Researcher: The target is a PqqD family protein from unclassified Elusimicrobiota, possibly a single domain of it.

Target sequence: MKIKRNNKLPWRVIDDTVYIVNPASSYLYSLNPLGRRIWDLISKPVTLEFIIDKLYSEYDVDKETLKDDIEEFFRIMGTHHLIAN

Starting nanobody, numbered sequentially along the chain: QVQLVESGGGLVQAGDSLRLSCAASGRSISRYNMAWFRQAPGKEREFVAAIDPSGRSTYYADSVRGRFTISKDNAKNTVNLRMNSLKSEDTAIYYCAARDGFFEGLSDDERDYDYWGQGTQVTVSS

Co-folded model of the target and the binder:
């Protein structure tokens, strides 16, 4: 299964922070530079495994810990309708 | 999923000190932005203090700045709120909250926090 941005949401980057607006609620989401890196990776549909492998190559972190963190992050993004599949 | 349980509340006199603790389970607090909020009877829940995943950056509501200190203890997996010079206006239920570490830093907006404890009562009598 591939993950991608919810293309219906306006967003922009200011000072390495991604700001995403839910038009229905007008609520503003802000991703820090680490969250931005993930946002960049899902600009096109990609698998969770691709994201984990890519970030594992970029960071000095335990792969199982990274996997858990990324899965939780995507669950939260899904709850807020920031991603699609 | 992280689960949060607050403790350390109670009845104290104005001018006293009190220390609240928020015990986390299920996940390490080192990955979360953590915050304390409070709600006095008949009032909206309000921000008190926040601390970043590293434990080095903190942010305080103006009403508590200089009197309250937020800190993390990663070994015990707890977030603490030391409250000095307590006033009757500090009477409230105090809630611990957590925000995923991929979202932008310290926030005073309760809508930014995904996980919440059930609260601990602090009562400050004159």
């Amino acid at each position: 299964m591939k993950i991608k941005r919810n293309n219906k949401l306006p967003w922009r980057v200011i000072d390495d922070t991604v700001y995403i607006v839910n038009p229905a609620s007008s609520y503003l989401y802000s991703l820090n530079p680490l969250g931005r890196r993930i946002w960049d990776l899902i600009s096109k549909p990609v698998t969770l495994e691709f994201i984990i492998d890519k970030l594992y190559s970029e960071y000095d972190v335990d792969k199982e810990t990274l996997k858990d963190d990324i899965e939780e992050f995507f669950r939260i993004m899904g709850t807020h309708h920031l991603i699609a599949n | 999923q992280v689960q949060l349980v607050e403790s350390g509340g109670g009845l104290v006199q104005a001018g006293d000190s009190l220390r609240l603790s928020c015990a986390a389970s299920g996940r390490s607090i080192s990955r979360y932005n953590m915050a304390w909020f409070r709600q006095a009877p008949g009032k909206e829940r309000e921000f008190v203090a926040a601390i970043d995943p590293s434990g080095r950056s903190t942010y305080y509501a103006d009403s508590v700045r200089g009197r309250f200190t937020i800190s993390k203890d990663n070994a015990k997996n707890t977030v603490n709120l030391r409250m000095n010079s307590l006033k009757s206006e500090d009477t409230a239920i105090y809630y611990c909250a957590a925000r995923d570490g991929f979202f932008e830093g310290l926030s005073d907006d309760e809508r930014d926090y995904d996980y919440w404890g059930q609260g601990t009562q602090v009562t400050v009598s004159s």

Modeller: Every structure and every effect on binding discussed here is computed rather than measured.

Researcher: The first round changes the binder's Arg31 to Asn in CDR1 and Asp100 to Trp in CDR3. What happens?

Modeller: The pair is predicted to diminish binding, so the starting nanobody remains the working design. Arg31 forms a salt bridge with the target's Asp69, while Asp100 lies against the target's Ile76, close to the like charge of Glu72. The variant has no reliable pose, and either substitution could be responsible.

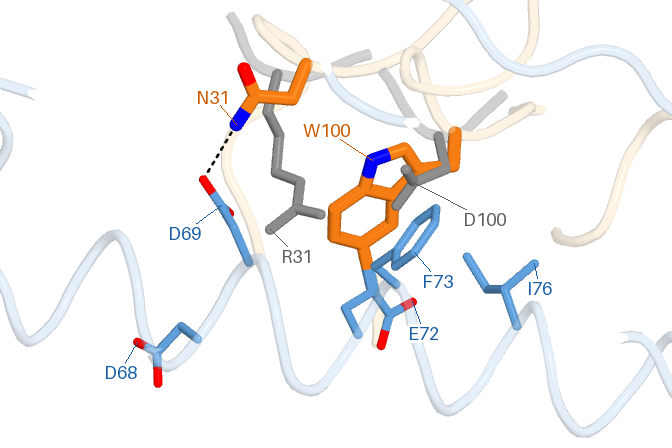
Arg31 to Asn and Asp100 to Trp near the target's Asp69, Glu72 and Ile76, with old side chains gray, new ones orange and target residues blue. Dashes in these pictures mark polar contacts in a single prediction; the discussion ignores those that don't recur across predictions.

Researcher: What about Arg27 to Lys in CDR1, with Asp100 to Ser?

Modeller: This is a better predicted binder and becomes the working design. Arg27 pairs with the target's Glu72, whereas Lys27 bridges to both Asp68 and Glu72, though near the positive Arg75. Ser100 only grazes the target but removes a negative charge beside Glu72. Relieving that repulsion plausibly helps, although the two effects can't be separated.

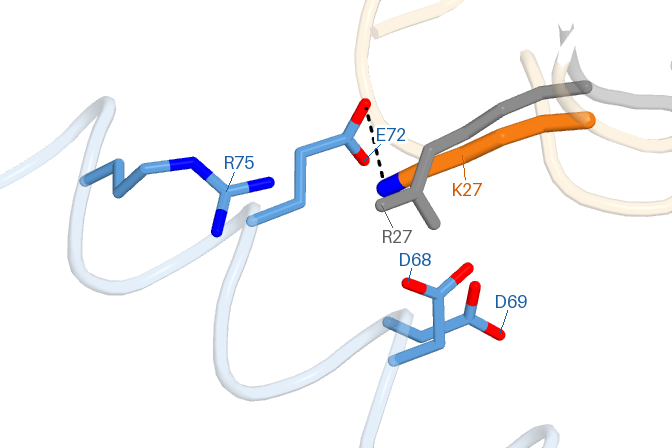
Arg27 to Lys beside the target's Asp68, Glu72 and Arg75.

Researcher: Next come Lys27 to Arg and, in CDR3, Phe102 to Tyr.

Modeller: Together they are predicted to be neutral and aren't kept. Arg27 makes the same salt bridges as lysine. Tyr102, like phenylalanine, nestles against the target's Leu34, Gly35, Ile38, Asp69 and Phe73, with a main-chain hydrogen bond to Asn32. The site seems to have room for the hydroxyl.

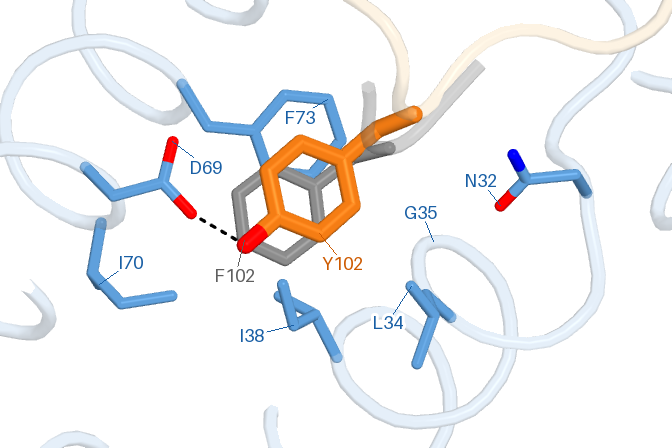
Phe102 to Tyr among the target's Asn32, Leu34, Ile38 and Phe73.

Researcher: And Gly101 to Tyr with Arg111 to Asp, both in CDR3?

Modeller: Predicted binding is essentially unchanged, and the working design stays. Tyr101 keeps glycine's backbone bond to the target's Asn32 and adds contact with Leu34 and a hydrogen bond to Asp69, but the binder's Phe103 loses its bond to Asn32. Asp111 holds the target's Tyr27 as arginine does, partly through the backbone, which may be why reversing the charge is tolerated.

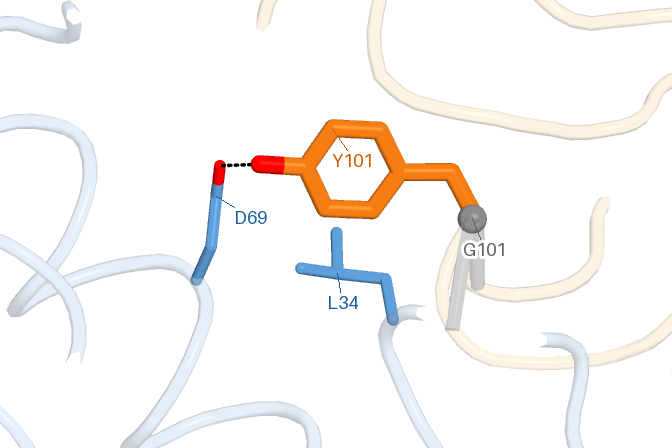
Gly101 to Tyr next to the target's Leu34 and Asp69.

Researcher: How does Asp114 to His, late in CDR3, fare alone?

Modeller: It is predicted to be deleterious and is dropped. Aspartate hydrogen-bonds to the target's His80, while histidine rests on Ile76 instead. That packing apparently doesn't make up for the lost polar pairing.

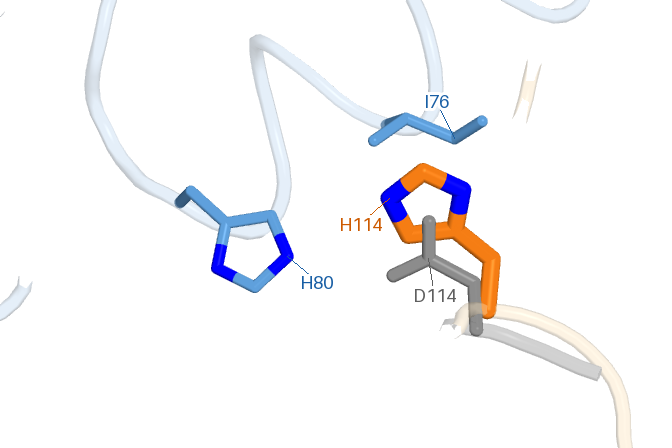
Asp114 to His near the target's Ile76 and His80.

Researcher: Suppose we combine Ser100 to Asn with Phe103 to Tyr.

Modeller: The calculation strongly disfavors that, so neither is retained. The contacts don't explain it: Asn100 gains a hydrogen bond to the target's Glu72 and packs against Phe73 and Ile76, while Tyr103 keeps phenylalanine's contacts with Leu31, Phe73 and Ile76. Burying a polar group on this greasy surface could be costly, but that is conjecture.

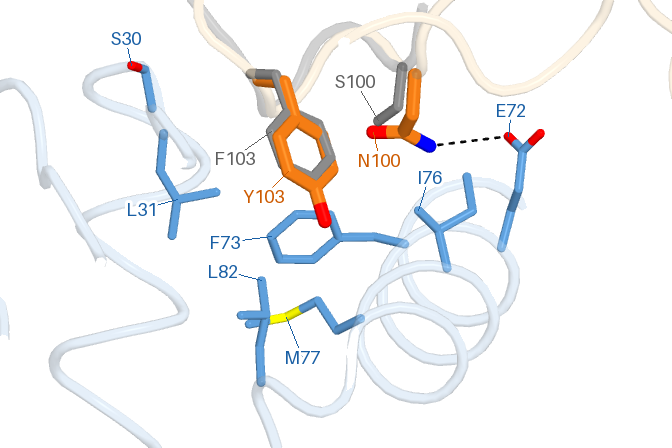
Ser100 to Asn and Phe103 to Tyr by the target's Leu31, Glu72, Phe73 and Ile76.

Researcher: What of Lys27 to Arg with Met34 to Ile, both in CDR1?

Modeller: That gives a poorer predicted binder, and we keep the working design. Arg27 retains the salt bridge to the target's Glu72 but trades the one to Asp68 for a hydrogen bond to its backbone. The binder's residue 34 has no lasting target contact in either form, so any effect there is probably indirect. The cause remains unclear.

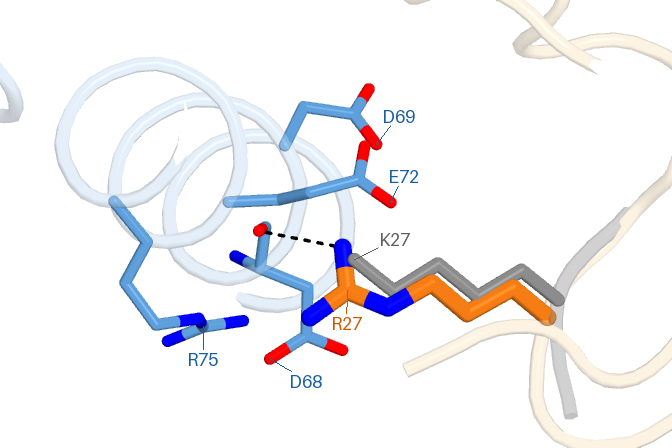
Lys27 to Arg alongside the target's Asp68, Asp69, Glu72 and Arg75.

Researcher: Now Ser100 to Phe, on its own.

Modeller: It is predicted to boost binding and enters the working design. Where serine hardly reaches the target, the ring lies across Asp69, Glu72, Phe73 and Ile76. The binder's Glu104 also gains contact with the target's Thr17 and Asn32. Lys27 loses its salt bridges, which suggests that covering this partly hydrophobic helix face is worth more than those charge pairs.

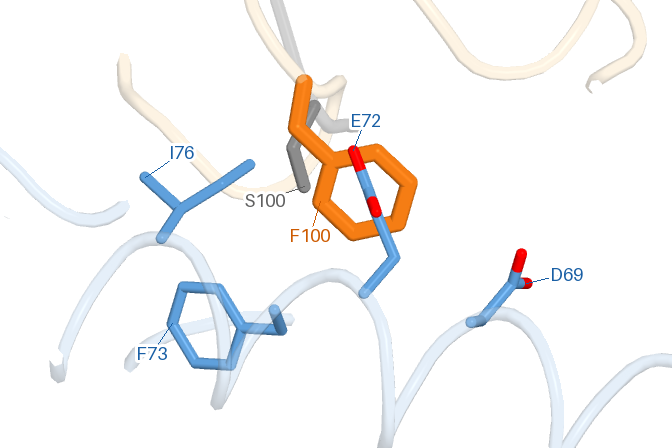
Ser100 to Phe against the target's Asp69, Glu72, Phe73 and Ile76.

Researcher: How about Phe102 to Gln and Glu104 to His?

Modeller: They are predicted to diminish binding sharply and are discarded. Gln102 keeps a bond to the target's Asn32 but none of the ring's packing. The binder's Phe103 moves off the target's Leu31 toward the vacated Leu34, Gly35 and Ile38. His104 contacts the target's Tyr29 and Phe73, giving up glutamate's main-chain pairing with Ser30. The loop seems to slip out of register.

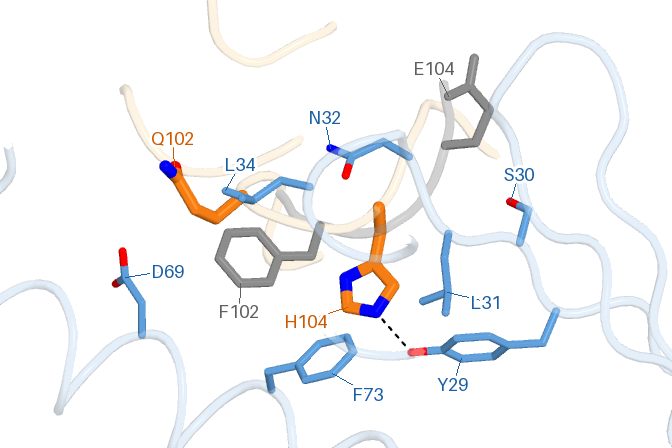
Phe102 to Gln and Glu104 to His near the target's Tyr29, Ser30, Asn32 and Phe73.

Researcher: And Phe103 to Ile by itself?

Modeller: The calculation disfavors it heavily, so Phe103 stays. Its ring spans the target's Leu31, on a strand, and Phe73 and Ile76, on a helix. With isoleucine there is no dependable pose. Hydrophobicity alone seems insufficient, and the ring's shape and reach probably matter.

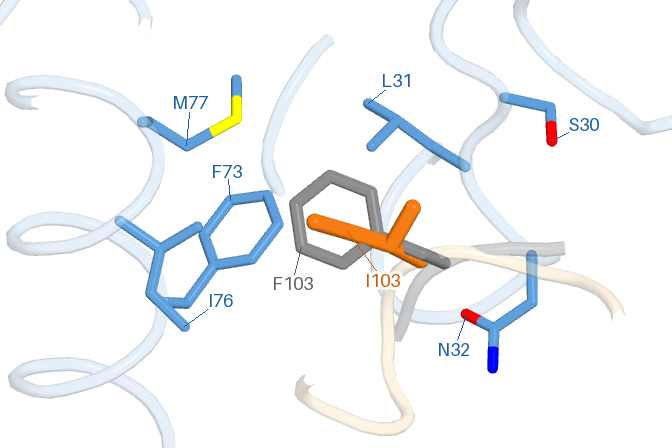
Phe103 to Ile near the target's Leu31, Phe73 and Ile76.

Researcher: Back in CDR1, what does Tyr32 to Ser do?

Modeller: It yields a much poorer predicted binder and isn't adopted. Tyrosine both leans on and hydrogen-bonds to the target's Glu72, while serine makes no consistent contact. The binder's Asp114 also loses its bond to the target's His80, so Tyr32 may help position the wider interface.

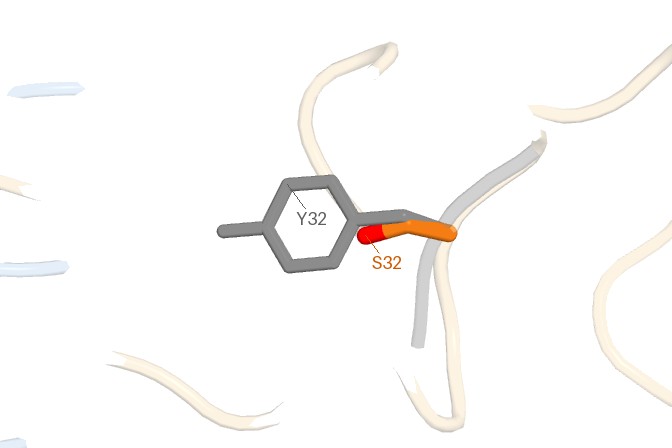
Tyr32 to Ser, with the old binder overlaid on the new pose and no target residue near enough to draw.

Researcher: The next round pairs Glu104 to Trp with Tyr115 to Phe, at the end of CDR3.

Modeller: That is predicted to be highly deleterious, and both are left out. Glu104 lies against the target's Thr17, Ser30 and Asn32, and Tyr115 hydrogen-bonds to Glu72. No trustworthy pose emerges. Tryptophan might crowd the strand edge, and phenylalanine lacks the bonding hydroxyl, but blame can't be assigned.

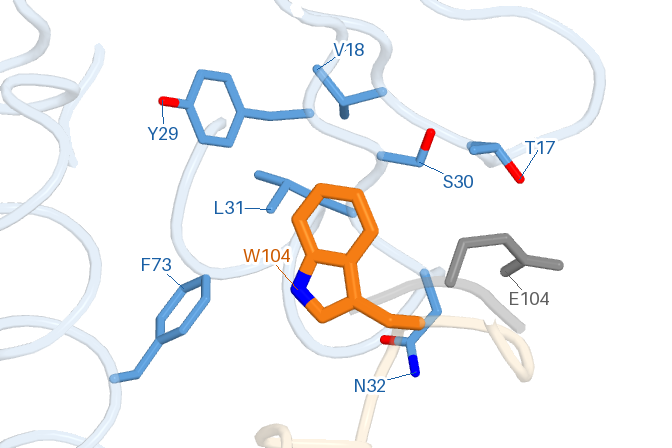
Glu104 to Trp near the target's Thr17, Ser30 and Asn32, with the variant overlaid on the earlier design's pose.

Researcher: What follows from Arg31 to Lys with Phe100 to Ile?

Modeller: Predicted binding is diminished, so the working design stands. Lys31 preserves the salt bridge with the target's Asp69. Ile100 still touches Glu72, Phe73 and Ile76 but no longer reaches Asp69. Reduced coverage is a plausible cause, though the lysine may contribute.

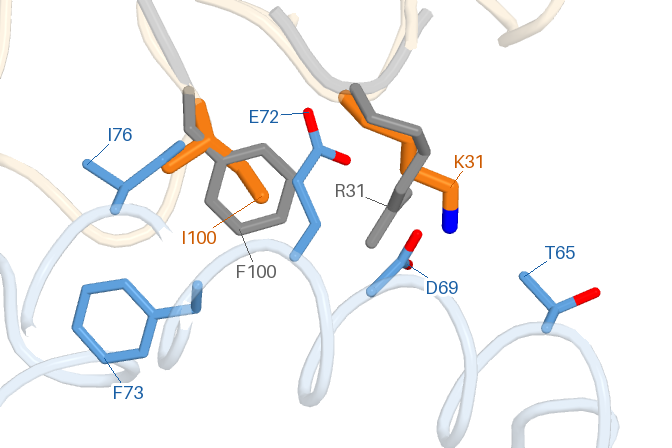
Arg31 to Lys and Phe100 to Ile by the target's Asp69, Glu72, Phe73 and Ile76.

Researcher: And Arg31 to Asn with Asp114 to Ile?

Modeller: This is a far poorer predicted binder and is set aside. Its pose is too uncertain to read. Asparagine lacks the charge that pairs with the target's Asp69, and isoleucine's side chain can't hydrogen-bond to His80, so either loss might matter.

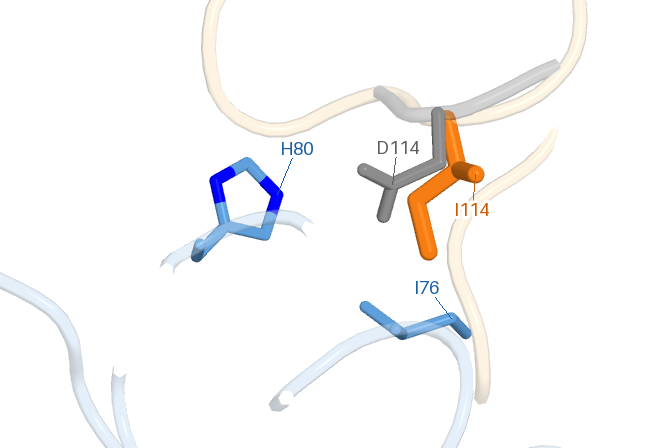
Asp114 to Ile near the target's Ile76 and His80, with the variant overlaid on the earlier design's pose.

Researcher: Consider Phe102 to His plus Glu104 to Thr.

Modeller: The pair is strongly disfavored by the calculation and goes no further. His102 bonds to the target's Asn32 but loses the hydrophobic packing, and Thr104 merely brushes the strand, without pairing with Ser30. The binder's Phe103 again shifts toward the target's Leu34 and Gly35. This hints that the site prefers a larger, less polar ring at 102, although 104 changes in both such rounds.

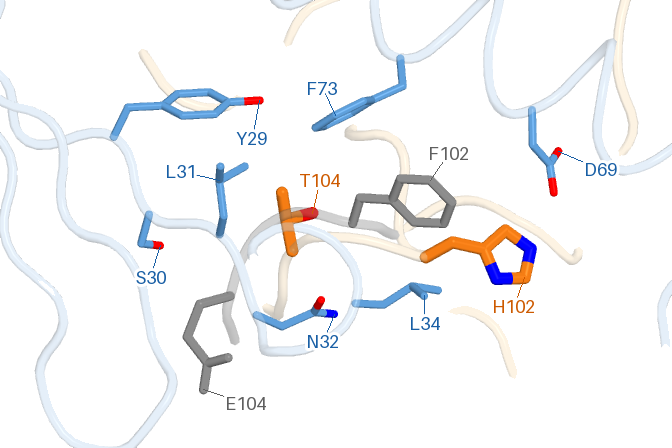
Phe102 to His and Glu104 to Thr near the target's Ser30, Asn32, Leu34 and Phe73.

Researcher: What about Gly101 to Pro with Phe103 to Tyr?

Modeller: They are predicted to diminish binding greatly, and neither is kept. No credible pose is found. Proline could distort the backbone where Gly101 bonds to the target's Asn32. Tyr103 now appears in two heavily disfavored variants, casting suspicion on a hydroxyl near the target's Leu31 and Phe73, though it is never tested alone.

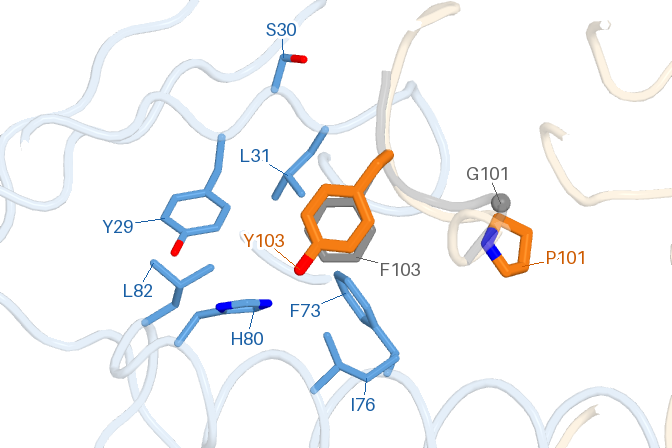
Gly101 to Pro and Phe103 to Tyr near the target's Leu31, Phe73 and Ile76.

Researcher: Then Tyr32 to Val, with Arg99 to Thr at the start of CDR3?

Modeller: The combination is predicted to be severely deleterious, leaving the working design as it is. The variant has no settled pose. Arg99 only skims the target's Ser30, whereas valine can't reproduce tyrosine's bond to Glu72. Given the serine result, losing Tyr32 may suffice, but Arg99 could also support the loop.

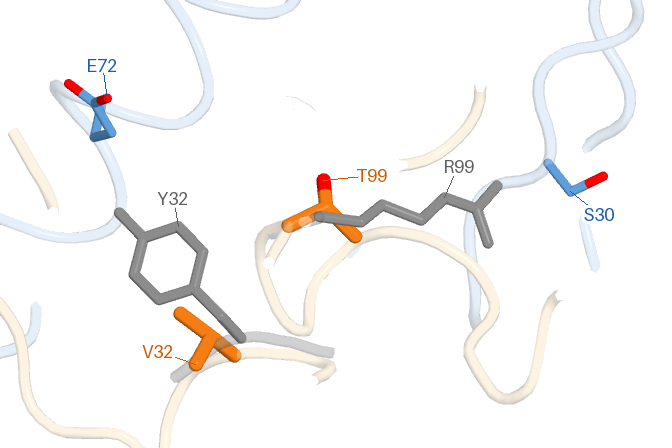
Tyr32 to Val and Arg99 to Thr with the target's Ser30 and Glu72.

Researcher: How do Ser28 to Thr in CDR1 and Asp109 to Asn in CDR3 compare?

Modeller: They are predicted to be neutral and aren't carried forward. Neither residue at 28 engages the target steadily, and Asp109's faint contact with the target's Tyr27 disappears with asparagine. Mild changes at the periphery seem to matter little.

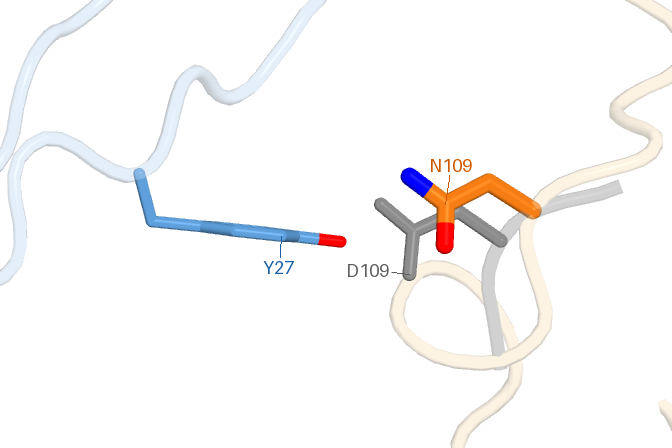
Asp109 to Asn near the target's Tyr27.

Researcher: What happens with Lys27 to Arg and Phe102 to Tyr, now that Phe100 is present?

Modeller: This time they are predicted to be beneficial, and both join the working design. Lys27 scarcely touches the target here, whereas Arg27 forms a salt bridge with Asp69, bonds to the Asp68 backbone and rests on Glu72. Tyr102 keeps phenylalanine's contacts. The pair is neutral with Ser100, where lysine already makes salt bridges, so arginine may be restoring lost contact. Neither substitution is isolated, however.

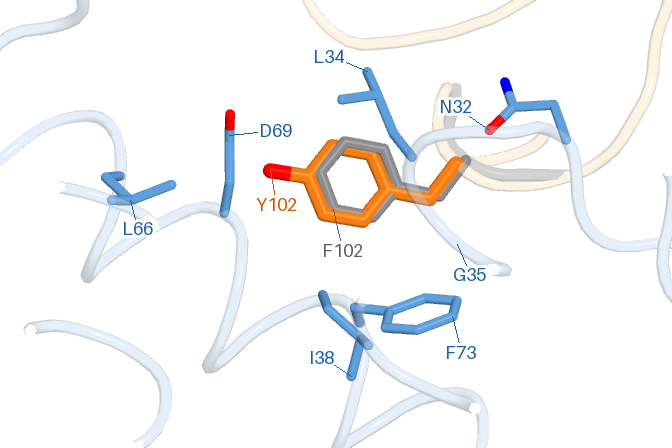
Phe102 to Tyr among the target's Asn32, Leu34, Ile38, Asp69 and Phe73.

Researcher: Which design is best overall?

Modeller: That last one, a far better predicted binder than the start, with a confidently modelled interface. Since position 27 returns to arginine, its net substitutions are Asp100 to Phe and Phe102 to Tyr.

Final sequence: QVQLVESGGGLVQAGDSLRLSCAASGRSISRYNMAWFRQAPGKEREFVAAIDPSGRSTYYADSVRGRFTISKDNAKNTVNLRMNSLKSEDTAIYYCAARFGYFEGLSDDERDYDYWGQGTQVTVSS

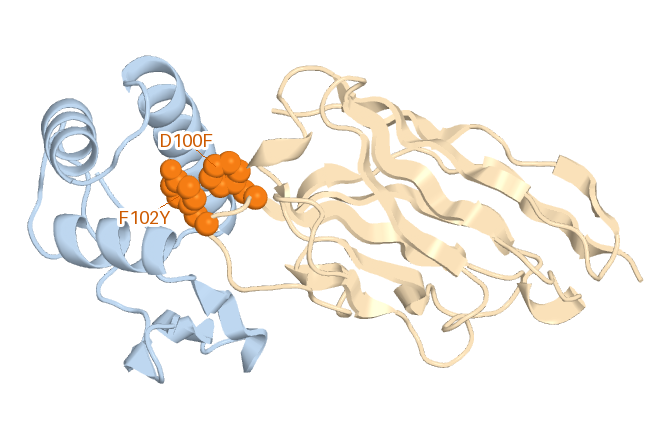
The final complex, with the target pale blue, the binder pale orange and side chains that differ from the start as orange spheres.

Researcher: So what does this target want from a binder?

Modeller: The predictions favor an aromatic cluster in CDR3: Phe100 over the target's Phe73 and Ile76, Tyr or Phe at 102 against Leu34 and Ile38, and Phe103 beside Leu31. The loop's backbone bonds to the target's Asn32 and, through Glu104, to Ser30, while binder residues 111 and 112 hold the target's Tyr27.

Around that core, they favor the binder's Arg27 and Arg31 facing the target's acidic helix, Tyr32 and Tyr115 bonding to Glu72, and Asp114 paired with His80.

The clearest things to avoid are Ile at 103, Ser at 32 and His at 114, each disfavored alone. Evidence from paired substitutions also cautions against an acid at 100, Gln or His at 102, Tyr at 103, Pro at 101, replacing Glu104 and removing the positive charge at 31.